Designing a minibinder against the arm-type DNA-binding domain of a Vibrio integrase

The target is an integrase arm-type DNA-binding domain-containing protein from Vibrio, and the binder is a 90-residue minibinder.

Target sequence: MAKRITDATIKALEIRDKEYTFTVDENLQLRLRPKRSSKGKGTKAWQFKYRHPVTRKITKISMGTYPSLRLAAAKLEAAEYRKQMAEAYRSKTFQRK

Starting binder, the first template: SEKEKILKLLIFFLKMRLGAMASGEQNEDIREMVLYYAREAKRKIPKFRKEAEEVIKAVRKGEYRRQKRLLFRIARKAGIEVKFYFPDDQ

Backbone model:
């Protein structure tokens, strides 16, 4: 099995010269982005990863940044996003007709 | 209720749009969903008509801070909790 991911795991992830992604689970990943200027700081941004039910394209939606949003809360947020996205596209499909 | 669902989804998509903007991301689907639910709120929920109109204008003009103020104003008025986790621009 994959190594257990904890909040300490996320805290320890390095900001690199190039953007990279760290996968937490099927629907949750972290996007690590370098600073944009000499005075800026890099970011660790949580993304909800989801297959769009209409276009079938992989959709990535930013949910917040670490450490404002920590791992346990990020997992709960992703579950809420999954629920709301499913509701939205069911409703939109019916109502657009 | 239908009105409550419209408000919840407006808040949800506006939150997502603000997250995308704060992250330097472009997401036309999310932008269009905000506009869709803002128009639904404007049509079906008189109590929120003014806020819905302001959302449409702020989205079209790309006004991040105005959209953020509208998010929290709408959520407060609707009695819906909003969690927003983009600290650098709070």
């Amino acid at each position: 099995m994959a190594k257990r991911i904890t909040d300490a795991t996320i805290k320890a992830l390095e900001i690199r010269d190039k953007e990279y992604t760290f996968t937490v689970d099927e629907n949750l990943q972290l996007r690590l982005r370098p600073k944009r200027s000499s005075k800026g700081k890099g970011t660790k941004a949580w993304q909800f990863k989801y297959r769009h039910p209409v276009t079938r394209k992989i959709t990535k939606i930013s949910m917040g940044t670490y450490p404002s949003l920590r791992l346990a809360a990020a997992k709960l947020e992703a579950a809420e996003y999954r629920k709301q996205m499913a509701e939205a596209y069911r409703s939109k499909t019916f109502q657009r007709k | 209720s239908e009105k409550e669902k419209i408000l919840k989804l407006l808040i949800f998509f506006l939150k997502m749009r603000l997250g995308a903007m704060a992250s330097g991301e472009q997401n036309e689907d999310i932008r269009e969903m905000v506009l869709y639910y803002a128009r639904e709120a404007k049509r079906k929920i008189p109590k929120f008509r003014k806020e819905a109109e302001e959302v449409i204008k702020a989205v079209r003009k790309g006004e991040y801070r105005r959209q953020k103020r509208l998010l929290f104003r709408i959520a407060r008025k609707a009695g819906i909790e909003v969690k927003f986790y983009f600290p650098d621009d709070q």

Every structure here is a computed model, and every change in binding is a prediction, not a measurement.

Is binding to the target diminished in the S23G/E25D/N27A/Y36L variant? In the template, S23, near the end of the binder's first helix, hydrogen-bonds to target S62 and, through its backbone, to target R33. E25, in the loop that follows, forms a salt bridge with target R31 and a hydrogen bond with S62. N27 only grazes target T59 and K60, while Y36, on the second helix, hydrogen-bonds to target Q95.

Prediction: Yes, greatly diminished. None of the four new residues keeps a steady contact with the target, and the binder shifts in its modelled position. The backbone hydrogen bond between binder Y85 and target T65 is lost too, as is the packing of binder F86 on S62. Removing several polar groups at once probably loosens this edge, but the four mutations can't be told apart here. The template stays as it was.

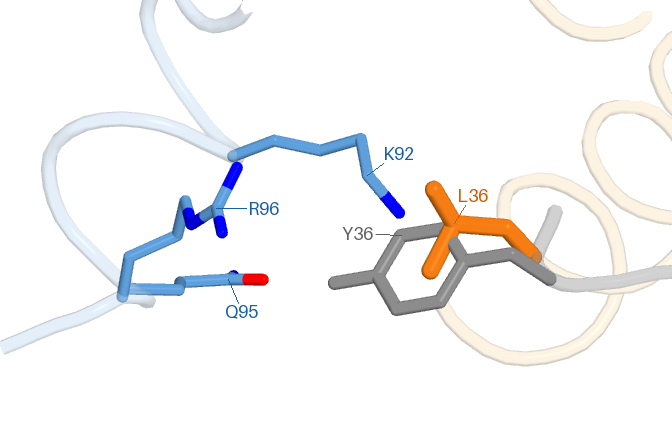
Close-up of Y36L, with the old side chain in gray, the new one in orange and target residues K92, Q95 and R96 in blue. The close-ups each come from a single predicted structure, whose polar contacts are dashed; the discussion ignores those that don't recur across predictions.

Does L9Y/E25D/K83E/Y85L make the binder–target association less stable? L9, on the binder's first helix, packs on target A88. E25 holds target R31 and S62, and K83 sits close to target E77 without a firm contact. Y85, in the binder's C-terminal loop, pairs backbone to backbone with target T65 and packs on target L69 and E77.

Prediction: Yes, association becomes much less stable. Y9 still packs on A88 and adds E87, and L85 still packs on L69. But D25 has only a faint contact with S62, and the backbone pairing with T65 is gone. K83E also puts a negative charge in the neighborhood of the target's negative E77, which may contribute to the drop. The mutations came together, so none can be singled out, and the template is kept.

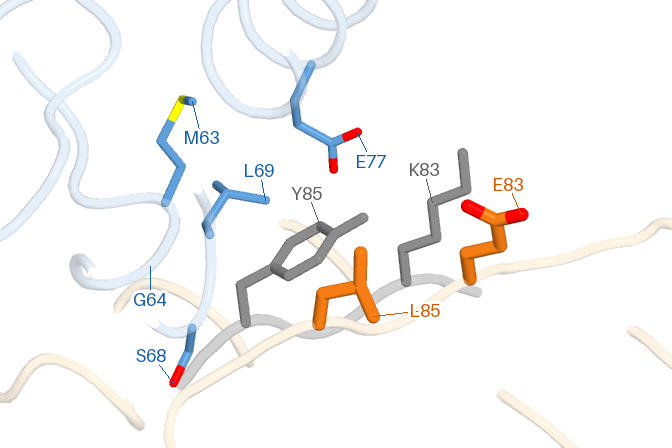
Close-up of Y85L and K83E, with target residues M63, G64, S68, L69 and E77.

What does F12H do to affinity for the target? F12 lies on the binder's first helix, where its aromatic ring packs on target Y81, Q84 and M85.

Prediction: It leaves it about unchanged. H12 still packs on Y81 and Q84 but loses M85. Histidine is also aromatic, which may be why much of the contact survives, though it is more polar and a less natural neighbor for methionine. With no predicted gain, the template keeps its phenylalanine.

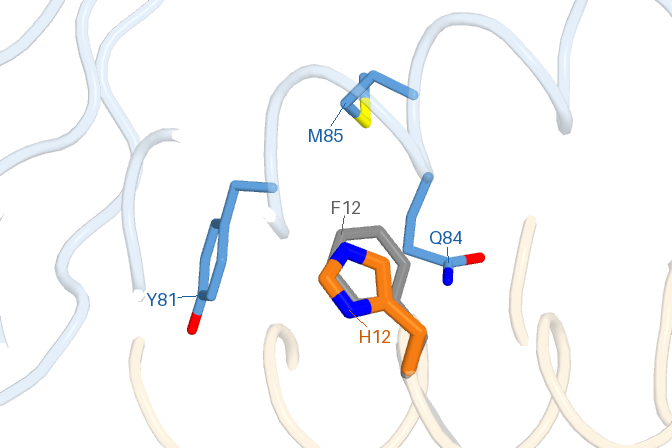
Close-up of F12H, with target residues Y81, Q84 and M85.

Does L9D reduce the binder's affinity for the target? This returns to L9 on the first helix, whose nonpolar side chain packs on target A88.

Prediction: No, it leaves it about as it is. D9 still packs on A88, and nearby binder F13 gains a contact with target Y89. Swapping a greasy side chain for a charged one might be expected to cost something, so position 9 looks fairly tolerant, perhaps because A88 offers only a small surface to pack against. L9 remains in the template.

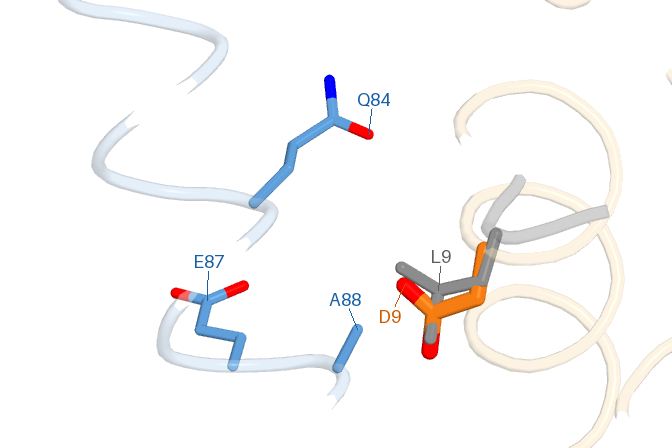
Close-up of L9D, with target residues Q84, E87 and A88.

Does K15I/N27E/Y85M/P87N disrupt the binder's association with the target? K15, on the binder's first helix, forms a salt bridge with target E77. N27 lies lightly against target T59 and K60. Y85 pairs with the backbone of T65 and packs on L69 and E77, and P87, just beyond it, brushes T65.

Prediction: Yes, association is severely disrupted. The model no longer places the binder on the target with any confidence, so there are no new contacts to interpret. Isoleucine can't form the salt bridge that K15 makes with E77, which is one plausible contributor, but three other mutations changed alongside it. The template is unchanged.

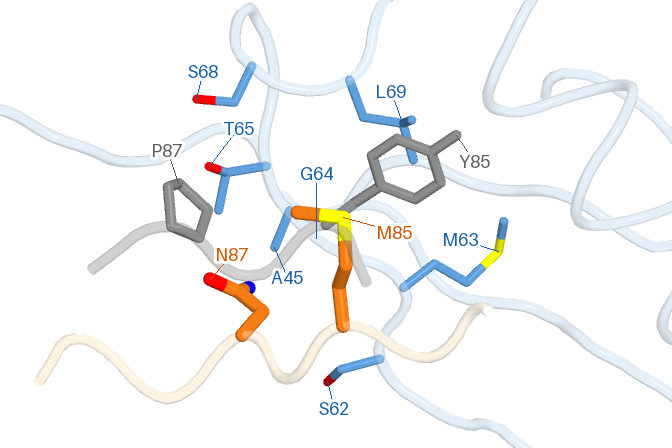
Close-up of Y85M and P87N, with target residues A45, S62, M63, G64, T65, S68 and L69.

Is binding to the target diminished in the E25Q variant? E25, in the loop after the first helix, has two partners in the template: a salt bridge with target R31 and a hydrogen bond with target S62.

Prediction: No, it is about the same. Q25 keeps the hydrogen bond to S62 and gives up the salt bridge, as an uncharged side chain must. Elsewhere, binder K5 now packs on target E87. The charge pair with R31 therefore seems to add little by itself, at least while the link to S62 survives. The template retains E25.

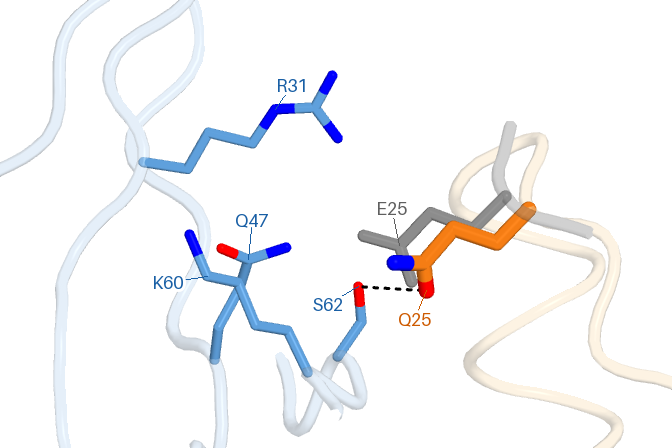
Close-up of E25Q, with target residues R31, Q47, K60 and S62.

Does L35E make the binder–target association less stable? L35 sits on the binder's second helix and has no steady contact with the target.

Prediction: No, stability is about the same. E35 doesn't touch the target either. The surrounding contacts shuffle: binder E25 gains a hydrogen bond to the backbone of target S62, while binder D29 loses its bond to Y89 and binder Y36 its bond to Q95. A position that makes no contact would be expected to have little direct influence, which fits the result. L35 stays.

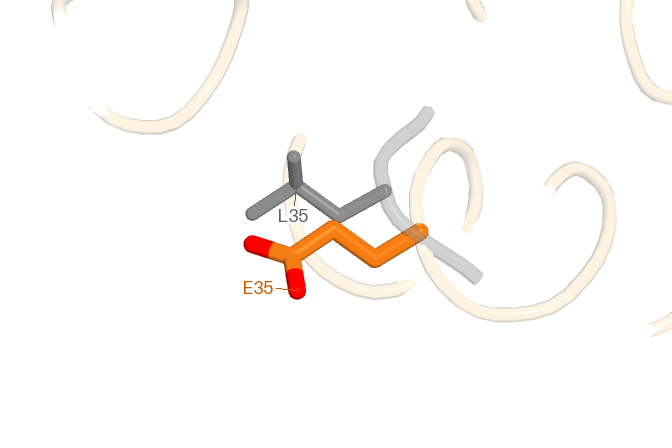
Close-up of L35E, where no target residue is near enough to be drawn.

What does E25Y/N27I/F86M/P87V do to affinity for the target? E25 bonds with target R31 and S62, and N27 grazes T59 and K60. In the C-terminal loop, F86 packs on target S62, M63 and G64, with P87 lightly against T65.

Prediction: It lowers it sharply. V87 actually packs on T65 more firmly than the proline did, and M86 keeps S62 and M63 but loses G64. Y25 has only loose contacts with R31, Q47 and K60, and I27 has none that last. The likeliest weak spot is the loop around position 25, where tyrosine replaces a charged partner for R31, though the combination hides each mutation's share. The template carries on.

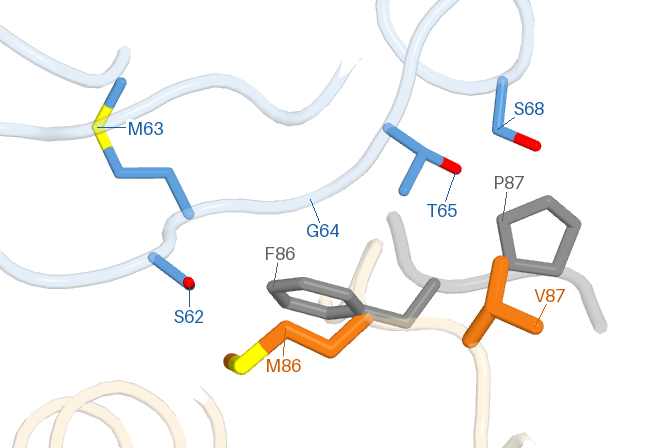
Close-up of F86M and P87V, with target residues S62, M63, G64, T65 and S68.

Does E25N/N27S/E40L/K44Q reduce the binder's affinity for the target? E25 again contributes its bonds to target R31 and S62, and N27 its light touch on T59 and K60. E40 and K44, farther along the binder's second helix, both sit loosely near target Q95.

Prediction: Yes, it reduces it. N25 loses both of its partners and merely skims K60. S27 and L40 touch the target as lightly as before, Q44 lets go, and binder Y85 no longer packs on E77. Asparagine is shorter than glutamate and uncharged, which may explain the empty spot at position 25, but the drop belongs to all four mutations together. The template holds.

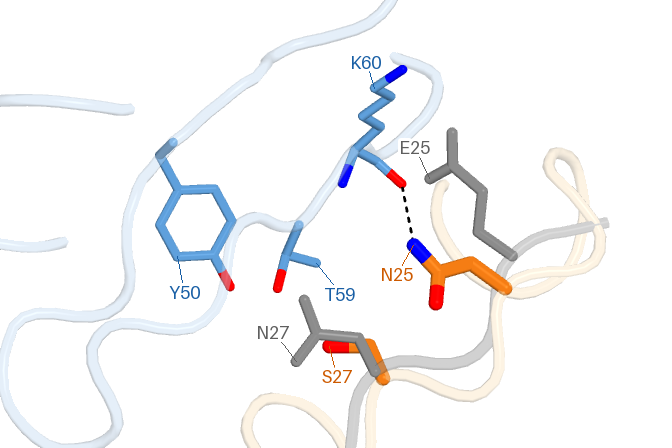
Close-up of E25N and N27S, with the old binder laid onto the new pose and target residues Y50, T59 and K60.

Does Y36L, on its own, disrupt the binder's association with the target? Y36 is on the second helix, where it hydrogen-bonds to target Q95. This mutation appeared earlier alongside three others.

Prediction: No, association is promoted. L36 gives up Q95 and packs instead on target T93, F94 and K97. Nearby, binder M33 also packs on F94, and binder Y37 gains a hydrogen bond to S91. Leucine is nonpolar and F94 is a greasy aromatic, so the swap plausibly trades one polar contact for a better-matched surface. It also suggests that Y36L wasn't what sank the earlier combination. Y36L is carried forward, and this variant becomes the template.

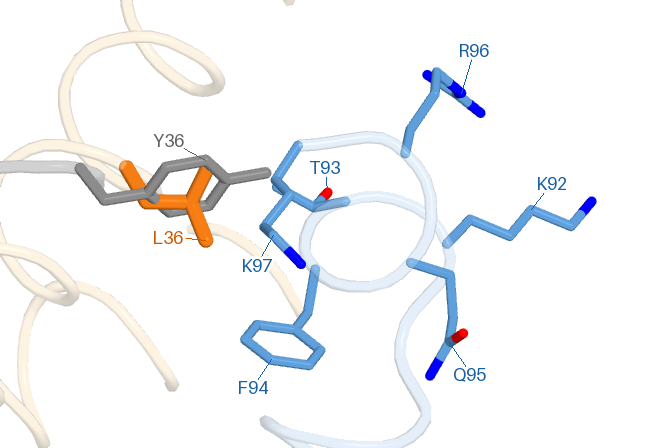
Close-up of Y36L, with target residues K92, T93, F94, Q95, R96 and K97.

Is binding to the target diminished in the L9E/R43Y/F86Y/P87L variant? In the new template, L9 packs on target Q84 and A88. R43, on the second helix, lies near target R96, which carries the same positive charge. F86 packs on S62, M63 and G64, and P87 brushes T65.

Prediction: Yes, greatly diminished. The model finds no dependable placement for this binder, so no contacts explain the loss. R43Y removes a like-charge neighbor, which ought to be harmless or helpful, so the trouble probably lies elsewhere in the set. The template with L36 stays.

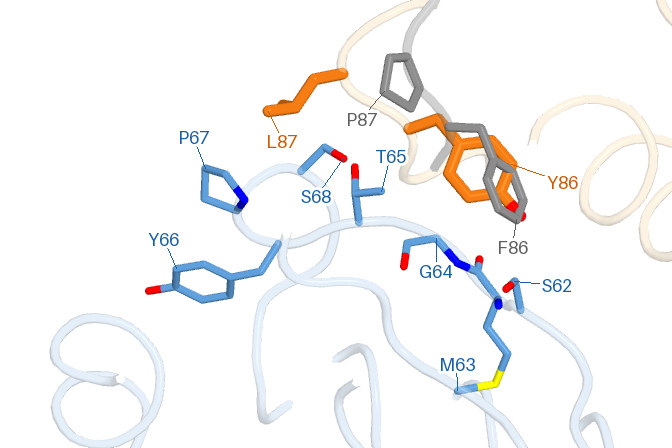
Close-up of F86Y and P87L, with the variant laid onto the earlier design's pose and target residues S62, M63, G64, T65, Y66, P67 and S68.

Does K5I make the binder–target association less stable? K5, near the start of the binder's first helix, forms a salt bridge with target E87.

Prediction: Yes, association becomes far less stable. A single mutation is enough to cost the model its confident placement. Isoleucine has no charge to offer E87, so losing that salt bridge is the natural suspect, though the size of the drop is more than one lost contact readily explains. K5 stays in the template.

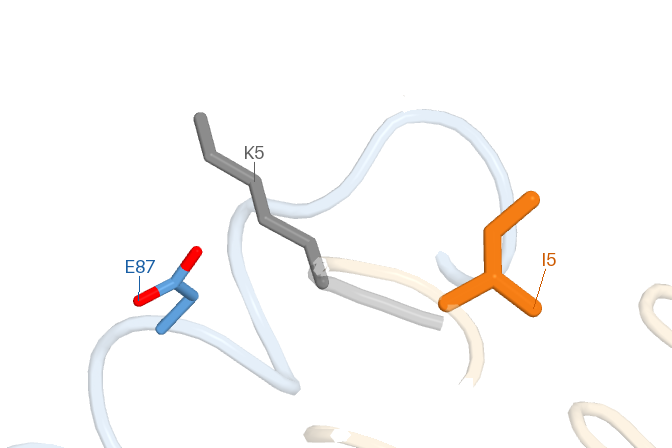
Close-up of K5I, with the variant laid onto the earlier design's pose and target residue E87.

What does K3E/L9Q/E28D/F86Y do to affinity for the target? K3 and E28 have no steady contact with the target. L9 packs on target Q84 and A88, and F86 packs on S62, M63 and G64.

Prediction: It lowers it. The new residues look capable enough: Q9 hydrogen-bonds to Q84 and still packs on A88, while Y86 adds hydrogen bonds around S62, M63 and G64. The losses come elsewhere, as binder E25 drops its bond to S62, and binder Y37 drops S91 and T93. Extra polar contacts at positions 9 and 86 don't seem to make up for that, and the contacts don't show which mutation is to blame. The template is unchanged.

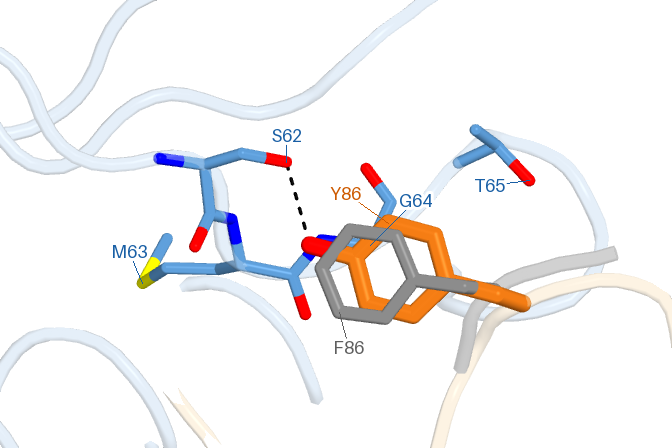
Close-up of F86Y, with target residues S62, M63, G64 and T65.

Does L9F/R17A/Y37F/R73E reduce the binder's affinity for the target? L9 packs on target Q84 and A88. Y37, on the second helix, hydrogen-bonds to S91 and to the backbone of A88, and packs on T93. R17 and R73 have no steady contact with the target.

Prediction: Yes, it reduces it greatly. Once more the binder has no trustworthy modelled position, leaving no new contacts to read. Phenylalanine lacks the hydroxyl that Y37 uses for its hydrogen bonds, and it is bulkier than leucine at position 9. Either could matter, but neither is isolated. The template goes on as before.

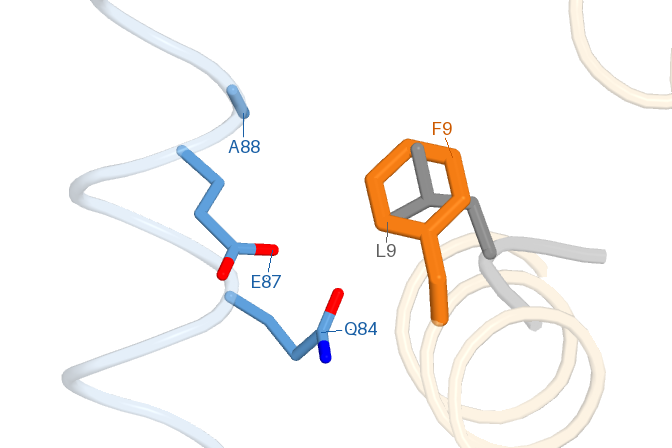
Close-up of L9F, with target residues Q84, E87 and A88.

Does E40S disrupt the binder's association with the target? In the current template, E40 on the second helix packs on and hydrogen-bonds to target T93, and forms a salt bridge with target R96.

Prediction: No, association is essentially unaffected. S40 keeps the hydrogen bond to T93 but is too short and uncharged to hold R96. That salt bridge therefore looks dispensable in the model. E40 remains.

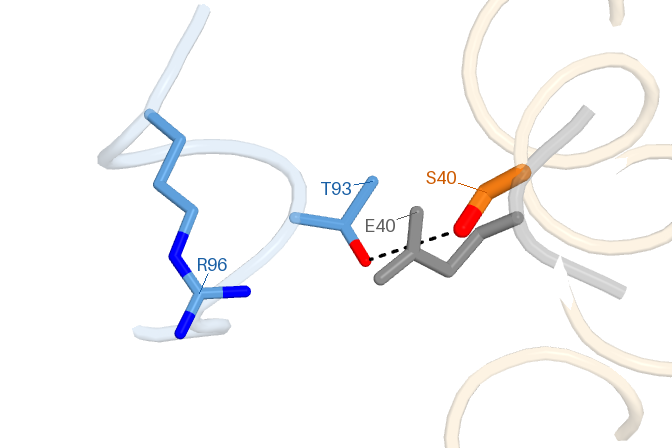
Close-up of E40S, with target residues T93 and R96.

Is binding to the target diminished in the K15H/D29H/L36D/P87D variant? K15 forms its salt bridge with target E77, and D29, on the second helix, hydrogen-bonds to target H52. L36 packs on T93, F94 and K97, and P87 grazes T65.

Prediction: Yes, greatly diminished. H29 keeps H52, and D36 finds a salt bridge with target K92. But H15 only skims Y81, leaving E77 without its partner, and binder M33 loses both Y89 and F94. A charged aspartate is a poor match for greasy F94, which may be part of the cost, though all four mutations share the result. The template keeps L36.

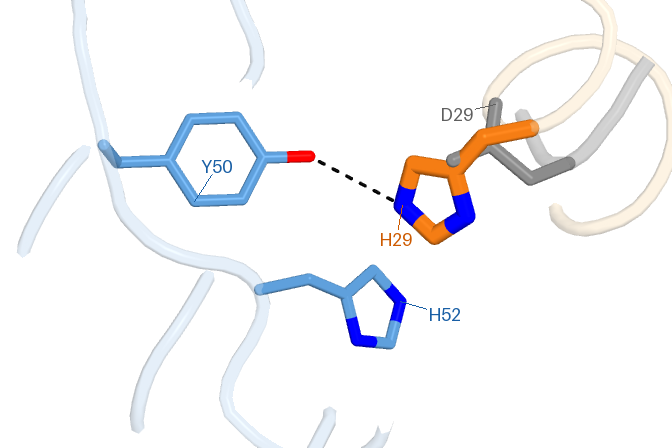
Close-up of D29H, with target residues Y50 and H52.

Does K8R/G19N/S23G/Y37F make the binder–target association less stable? K8 and G19, both on the first helix, lie loosely near target Q84 and S62 respectively. S23 hydrogen-bonds to S62. Y37 hydrogen-bonds to S91 and to the backbone of A88, and packs on T93.

Prediction: No, association becomes more stable. R8 forms a salt bridge with target E87, and N19 packs on S62 and hydrogen-bonds to Y81. F37 gives up both hydrogen bonds but packs on A88 and T93, while G23 has only light contacts. Binder E25 exchanges R31 for a hydrogen bond to Q47. The new contacts from R8 and N19 plausibly outweigh what is lost, but the four mutations weren't separated. All four are carried forward.

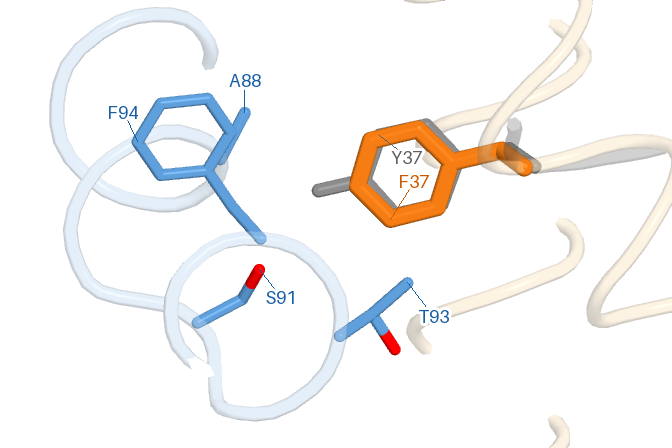
Close-up of Y37F, with target residues A88, S91, T93 and F94.

This last variant is the best design overall, predicted to bind far better than the starting binder. It carries Y36L, K8R, G19N, S23G and Y37F.

Final binder: SEKEKILRLLIFFLKMRLNAMAGGEQNEDIREMVLLFAREAKRKIPKFRKEAEEVIKAVRKGEYRRQKRLLFRIARKAGIEVKFYFPDDQ

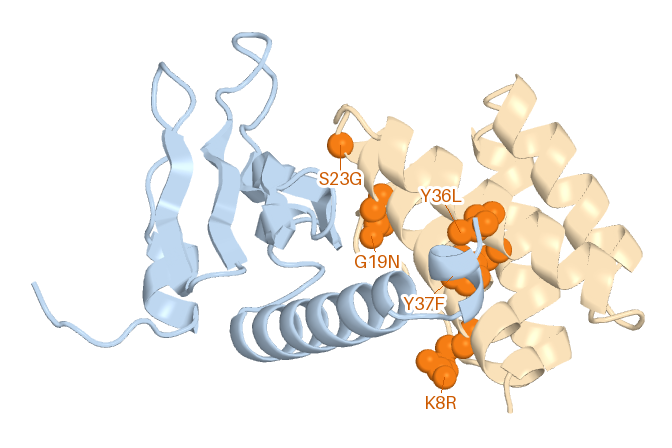
The whole final complex, with the target in pale blue, the binder in pale orange and the side chains that differ from the start as orange spheres.

What does this target want from a binder? The predictions favor a first helix with positive charge facing the target's acidic residues. K5 and R8 sit at E87, and K15 pairs with E77. K5I alone is predicted to be very costly, while both changes at K15 failed in company, so the case there is weaker. Between these charges, the helix needs side chains that pack: F12, F13 and M16 lie against Y81, M85 and their neighbors. Position 12 tolerates histidine, and position 9 tolerates aspartate, so neither depends strictly on its original residue.

On the second helix, the clearest lesson is to place a nonpolar side chain at position 36, beside T93 and F94. Leucine there is the one improvement seen in isolation. F37 adds to that surface in the final design, although Y37F also appeared in a failed combination.

In the loop after the first helix, position 25 should keep a polar side chain long enough to reach S62. Glutamate and glutamine both do so, and the salt bridge with R31 seems optional. In the C-terminal loop, Y85, F86 and P87 run along S62 to L69. Every variant that altered them was predicted to be worse, always with other changes present, so leaving them alone is the cautious choice. The predictions advise against removing the positive charge at K5, putting a charge at position 36, or changing several contact residues at once.